# Editing a minibinder against alanyl-tRNA synthetase from Gemmataceae

Target sequence: MRALIATLALVTGQFGFAEQPAKKDLPKPLPDNVIKAWKDAGATVGWMKVEASGVLSFVEKPEAGAIPAFRFLKWKDGVVGKLPAPEASFGLDLAKTEVTDAGLKELANLKNLASLALCETKVTDAAVEALQKVLPKCFIFHC

Starting binder: SAKEELKRLMEELKKDYELSSVERRFLEFLQSLLEDADDDDEIFLFVARNFYAFEEYIKKEYQ

The two are predicted to dock like this:
């Protein structure tokens, strides 16, 4: 059973996290028009990886198992909700920002958000739980 | 079944090691996602892949 589970887990890195090494399968960037819109709104473009420990990391170079991601150093209400929603799995790093519980509601329309970093923010557990219900496949890292 | 065996392995890991709060939250996220993985093979494979890597990390870190 364990060997069968391990064999099944080696099939592909299509979901991106904790991949087995596939020497050619670096993640693809998001389309240029989406990247431009998010950069113009103040985001840093990069990649998000879940470490084996469960910690989310934002990195500048693509790595196997990472997904395309955006990082904001400052949060501004009404910005993210107006941006084009990526059509592929992506991450968002809002750690150490002033994002609010109301601000998390802007993320509800991001159907392909797969990881969200919220460490060192003032969002409540209740708001995170509400967002998790709307985005059940999103790993929300709140410490 | 494979789902039941994976659930058992996850509970054993929680029982056998003193996980940090970050490690525990990640494992509990995977457990929650597995409970919702009825006929969704993609969710099951995602959980299995991440649990396998997590288990290897924990065994190295604590041994």
């Amino acid at each position: 059973m364990r060997a069968l589970i391990a064999t099944l887990a080696l099939v592909t890195g299509q979901f991106g996290f904790a991949e087995q090494p596939a020497k050619k399968d670096l993640p693809k960037p998001l389309p240029d028009n989406v990247i431009k819109a998010w950069k113009d709104a103040g985001a840093t473009v990069g990649w998000m990886k879940v470490e084996a420990s469960g910690v989310l990391s934002f990195v500048e170079k693509p790595e196997a198992g990472a997904i395309p991601a955006f990082r904001f150093l400052k949060w501004k209400d009404g910005v993210v909700g107006k941006l084009p929603a990526p059509e592929a799995s992506f991450g968002l790093d809002l750690a150490k920002t002033e994002v609010t519980d109301a601000g998390l509601k802007e993320l509800a329309n991001l159907k392909n958000l797969a990881s969200l970093a919220l460490c060192e923010t003032k969002v409540t557990d209740a708001a995170v739980e509400a967002l998790q219900k709307v985005l059940p496949k999103c790993f929300i890292f709140h410490c | 079944s494979a789902k039941e065996e994976l659930k058992r392995l996850m509970e054993e890991l929680k029982k056998d090691y003193e996980l940090s709060s970050v490690e525990r939250r990640f494992l509990e996220f995977l457990q929650s996602l597995l409970e919702d993985a009825d006929d969704d093979d993609e969710i099951f494979l995602f959980v299995a892949r991440n649990f396998y890597a997590f288990e290897e990390y924990i065994k190295k870190e604590y041994q």

The structures and binding effects described here may be plausible, but all are computed and none is measured.

## E23K and F26E

Q: What happens when the starting binder takes E23K and F26E, both in helix 2?

A: The modelled interface deteriorates, and the binder has no reliable placement. In the parent, the best design so far, E23 only grazes target S53, while F26 rests against target V50, G54 and F139. A charged glutamate probably suits that nonpolar patch poorly, though the charge reversal at 23 could also contribute. The starting binder remains the parent.

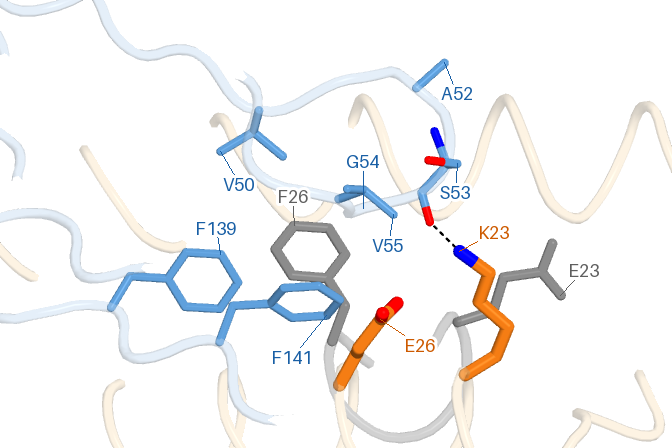
F26E and E23K near target V50, S53, G54 and F139, with old side chains gray, new ones orange and target residues blue. In every panel, a dashed line is a polar contact in that particular model; the text counts only contacts that most of the models share.

## F29V and E42R

Q: How does the design fare with F29V in helix 2 and E42R in helix 3?

A: Its modelled interface deteriorates, leaving the pose uncertain. The parent's F29 lies across target K137, C138 and F139, whereas E42 hardly reaches target F15. A short valine may be unable to cover what the ring covers, but the two edits cannot be judged separately. Neither is kept.

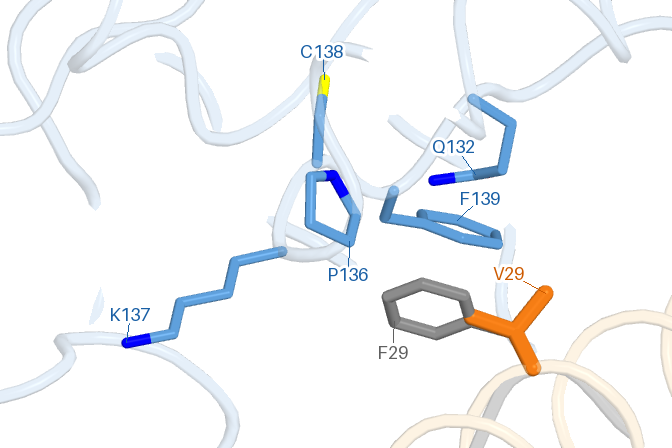
F29V near target K137, C138 and F139, with the variant laid onto the parent's pose.

## F26Y and F29M

Q: What comes of pairing F26Y with F29M in helix 2?

A: With this pair the modelled interface deteriorates, and no dependable pose emerges. Both of the parent's phenylalanines touch target F139. Tyrosine adds a polar hydroxyl to one ring, and methionine replaces the other with a flexible chain. Either could disturb the shared packing, and both are dropped.

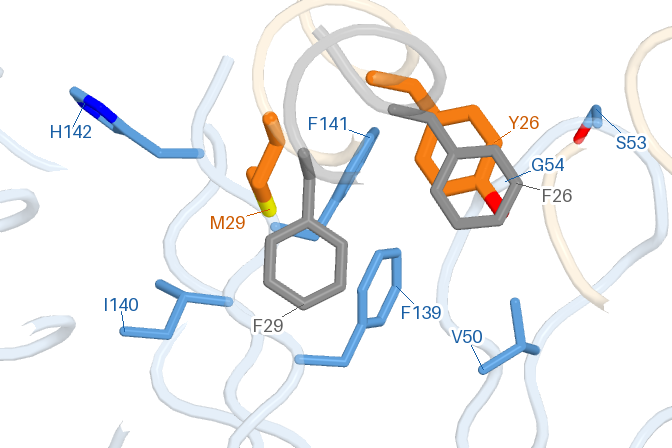
F26Y and F29M near target V50, G54, F139 and F141.

## R49K

Q: What does R49K do in helix 3?

A: The modelled interface stays about the same. Arginine lies against target A9, while lysine only brushes target F17. Both are long and positive, and the result suggests that the A9 contact counts for little. The parent keeps R49.

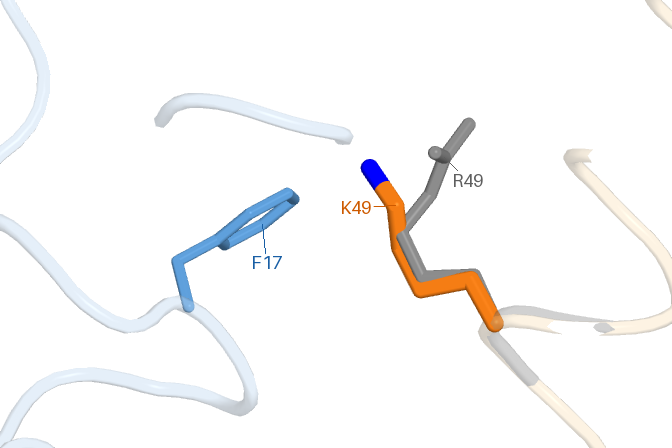
R49K near target F17, with the old binder laid onto the new pose.

## V22L

Q: Does V22L, in helix 2, make a difference?

A: There is no appreciable change in the modelled interface. Valine touches target F141, and the longer leucine reaches target G54 as well. The site seems to have room for a larger hydrophobic side chain without rewarding it, so V22 stays.

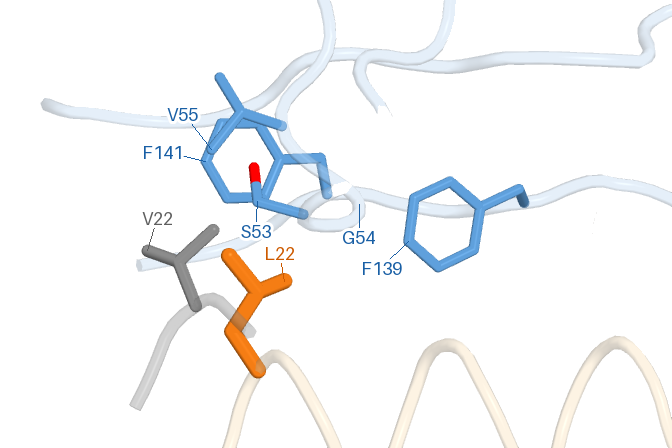
V22L near target G54 and F141.

## L33H and L45V

Q: What follows from L33H in helix 2 together with L45V in helix 3?

A: The modelled interface deteriorates, and the binder's position becomes unclear. In the parent, L33 leans on target K137 and L45 on target L8. Histidine is more polar than leucine and valine is shorter, so either edit might loosen a nonpolar contact. Both leucines are retained.

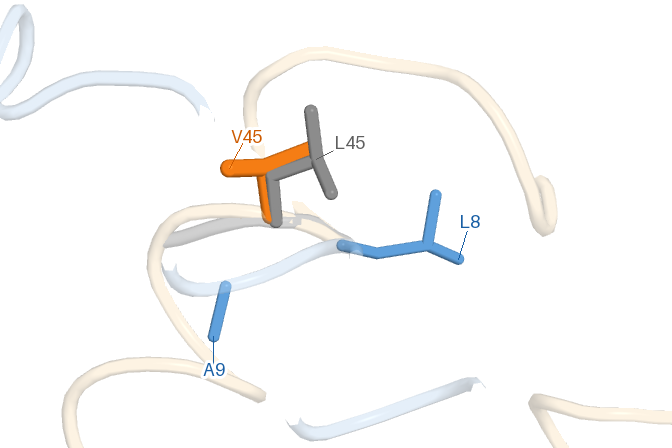
L45V near target L8 and A9, with the variant laid onto the parent's pose.

## R25I

Q: What is the effect of R25I in helix 2?

A: The edit makes the modelled interface deteriorate, with no trustworthy pose left. The parent's R25 makes only glancing contact with target H142, which does little to explain this. Isoleucine's side chain cannot form hydrogen bonds, and this spot near the end of the target chain may need a polar group. The edit is discarded.

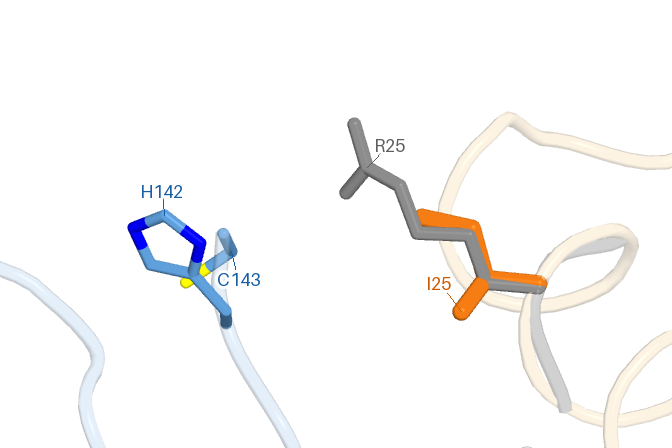
R25I near target H142 and C143, with the variant laid onto the parent's pose.

## A53L

Q: How does the design respond to A53L in helix 3?

A: The modelled interface holds roughly level. Alanine sits against target A18, whereas leucine just skims target A52, and binder R49 picks up target T12. The added bulk appears to trade one minor contact for another. The parent is unchanged.

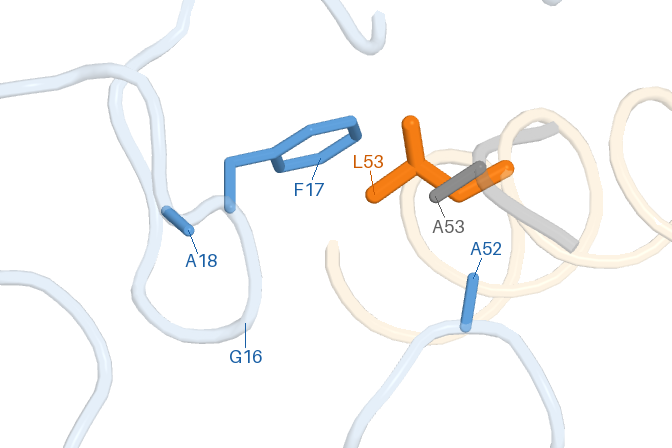
A53L near target A18 and A52.

## F29M

Q: What does F29M do on its own?

A: Alone, it makes the modelled interface deteriorate and leaves the pose unresolved. Methionine is hydrophobic too, so the packing against target K137, C138 and F139 probably depends on phenylalanine's broad, rigid ring. This edit could account for the earlier result with F26Y, leaving tyrosine's own effect unknown. F29 stays.

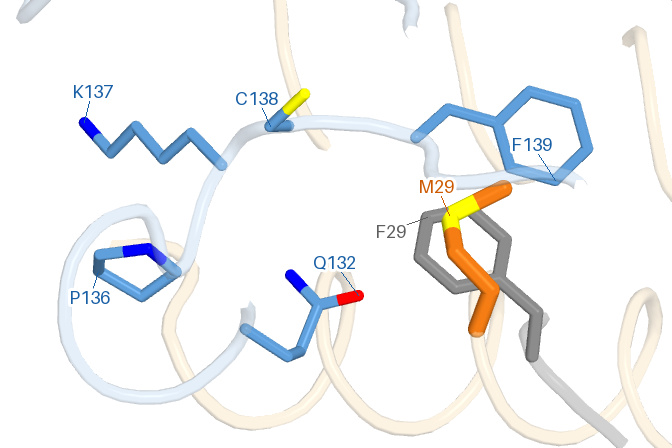
F29M near target K137, C138 and F139.

## N50H

Q: Where does N50H, in helix 3, take the design?

A: The modelled interface improves. Asparagine rests on target A18, while histidine makes only faint contact with target V50, and binder L45 loses its contact with target L8. These changes do not explain the gain. The design with H50 becomes the parent.

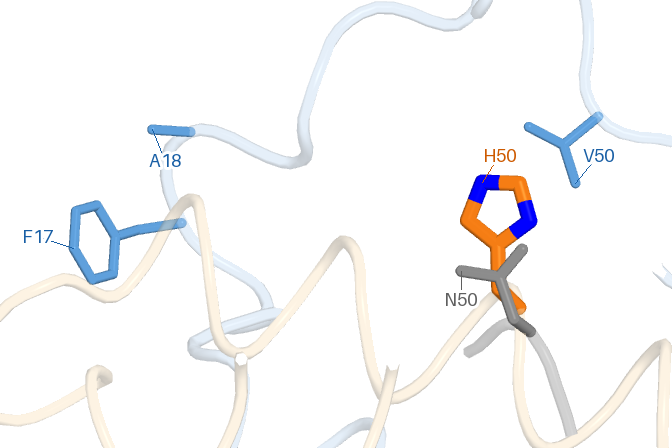
N50H near target F17, A18 and V50.

## A2M and R25Q

Q: What happens with A2M in helix 1 and R25Q in helix 2?

A: Together they improve the modelled interface, and the pose shifts. Binder A2 has no consistent contact, but methionine reaches target M1, L4 and L8, a nonpolar surface suited to its long side chain. In the current parent, R25 forms a salt bridge with target D125 and a hydrogen bond to the backbone of target H142. Glutamine gives up the salt bridge, keeps the hydrogen bond and settles against target F141.

Elsewhere, binder V22 gains target G54 and V55, L45 regains target L8, and Y52 loses target I5. This design cannot divide the credit between the edits, and both pass into the new parent.

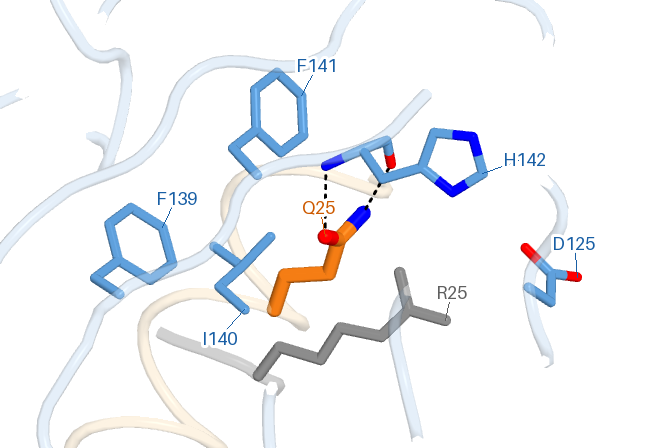
R25Q near target D125, F141 and H142.

## S21K

Q: What does S21K bring to helix 2?

A: Here the modelled interface deteriorates. Serine lightly touches target F141, and lysine just as lightly touches target H142 and C143. Meanwhile binder V22 loses target G54 and V55, and Q25 loses target F141. The long, charged side chain may push its neighbours out of place, and S21 is retained.

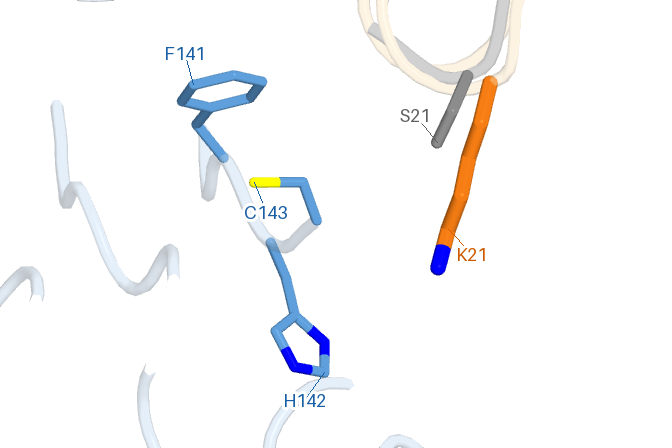
S21K near target F141, H142 and C143.

## V22A and F26L

Q: How do V22A and F26L, a turn apart in helix 2, fare together?

A: The pair causes the modelled interface to deteriorate. A22 keeps target G54 and F141 but loses V55, while L26 touches the same target residues as phenylalanine: V50, G54 and F139. Binder E23 gains packing and a backbone-to-backbone hydrogen bond with target S53, but F54 loses S53 and binder M2 loses target M1. The smaller side chains may fill the site less well, though their effects are not separated here. Neither is carried forward.

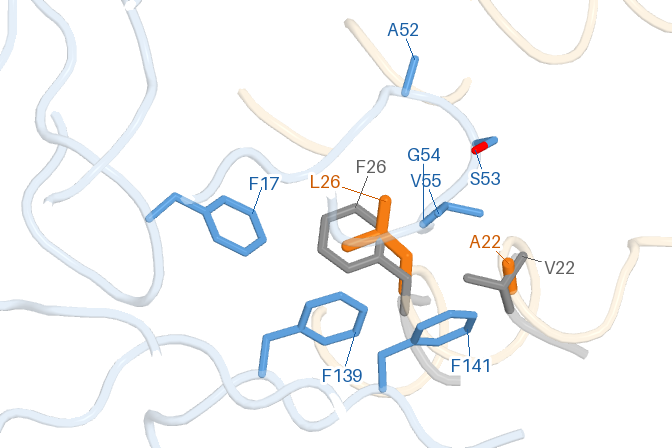
F26L and V22A near target G54, V55, F139 and F141.

## F54L

Q: What is the result of F54L in helix 3?

A: With leucine here, the modelled interface improves. Both side chains rest against target S53, so the new contacts lie elsewhere. Binder E5 and Y52 now touch target I5, and Y52 forms a hydrogen bond to the backbone of target R2. A smaller residue beside the S53 loop may let the binder sit better against the target's N-terminal helix. L54 joins the parent.

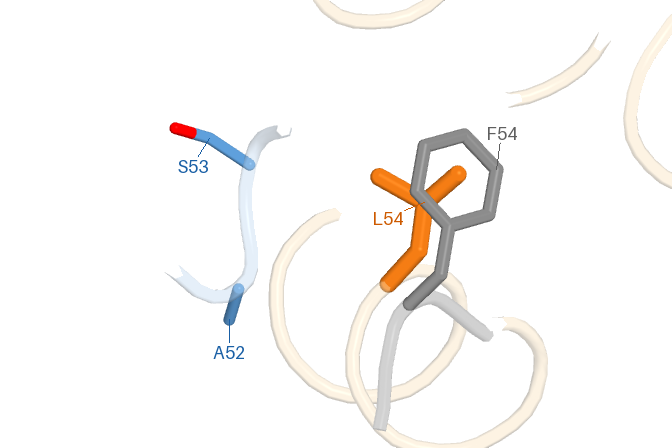
F54L near target A52 and S53.

## Q25R

Q: What if Q25R returns arginine to helix 2?

A: The modelled interface deteriorates. Arginine keeps the hydrogen bond to the backbone of target H142 but loses the packing against target F141, and the earlier salt bridge does not return. This single edit shows that glutamine is preferred in this parent, probably because it makes both contacts at once. Q25 stays.

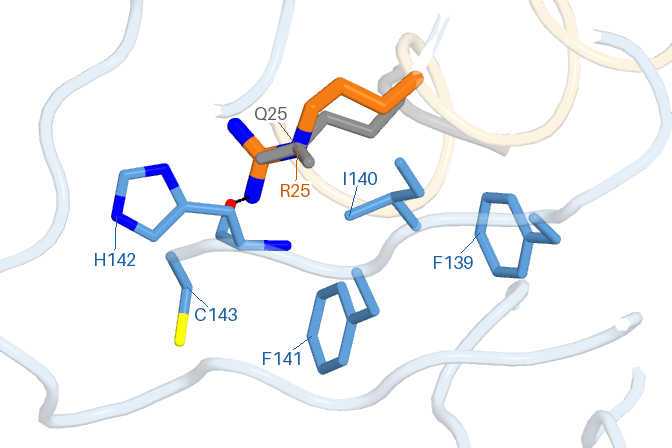
Q25R near target F141 and H142.

## V22A

Q: How does V22A fare by itself?

A: It makes the modelled interface deteriorate, although alanine still touches target G54, V55 and F141. Binder E23 gains a backbone hydrogen bond with target S53, while L54 loses contact with that serine. Since leucine was tolerated at 22 earlier, the site seems to need at least valine's bulk. The parent keeps V22.

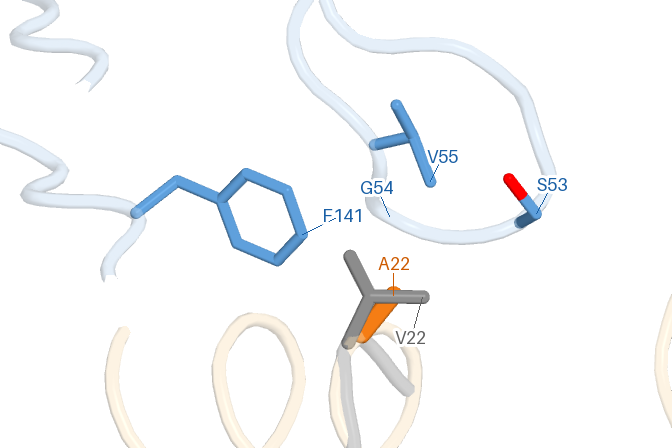
V22A near target G54, V55 and F141.

## F26L

Q: And what does F26L do by itself?

A: On this edit the modelled interface deteriorates. Leucine keeps target G54 and F139 but misses V50, while binder R49 gains target A9. Leucine did reach V50 when paired with V22A, so the likelier general cause is a poorer fit without the aromatic ring. F26 is retained.

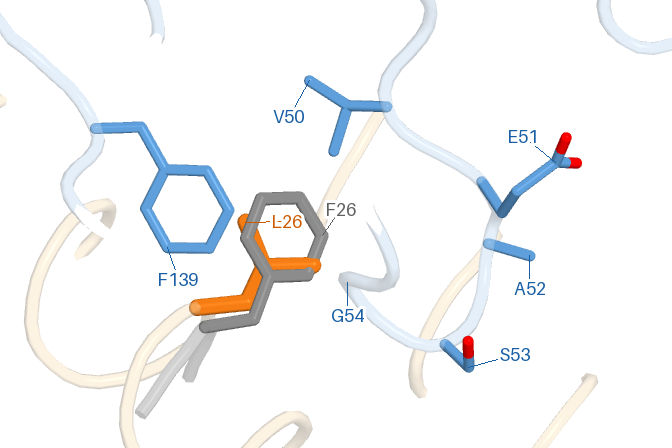
F26L near target V50, G54 and F139.

## What this target wants from a binder

The best design overall carries A2M, R25Q, N50H and F54L. Its modelled interface is far better than that of the starting binder and is predicted with confidence.

Final binder: SMKEELKRLMEELKKDYELSSVERQFLEFLQSLLEDADDDDEIFLFVARHFYALEEYIKKEYQ

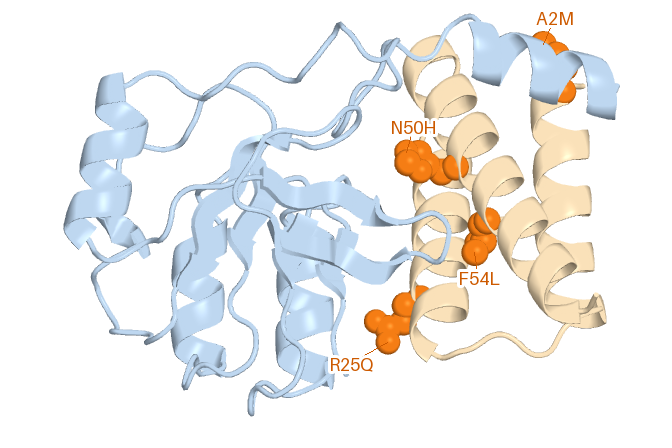
The whole final complex, with the target pale blue, the binder pale orange and side chains that differ from the start as orange spheres.

The predictions favor a hydrophobic face on binder helix 2, laid against target V50, G54, V55 and K137 to F141. They prefer phenylalanine at 26 and 29, valine or leucine at 22, and glutamine at 25, which combines packing on target F141 with a hydrogen bond to the H142 backbone.

A second patch meets the target's N-terminal helix through binder M2, E5, L9, L45 and Y52, with a salt bridge from binder E55 to target R2. It appears to suit long nonpolar side chains, although methionine at 2 is never tested alone. In helix 3, the predictions favor leucine over phenylalanine at 54, beside target S53, and histidine over asparagine at 50, for unclear reasons. R49K and A53L make little difference.

The predictions argue against alanine at 22, leucine at 26, methionine at 29, lysine at 21, and isoleucine or arginine in place of glutamine at 25. F26E, F29V, L33H and L45V also call for caution, though each appears only alongside another edit.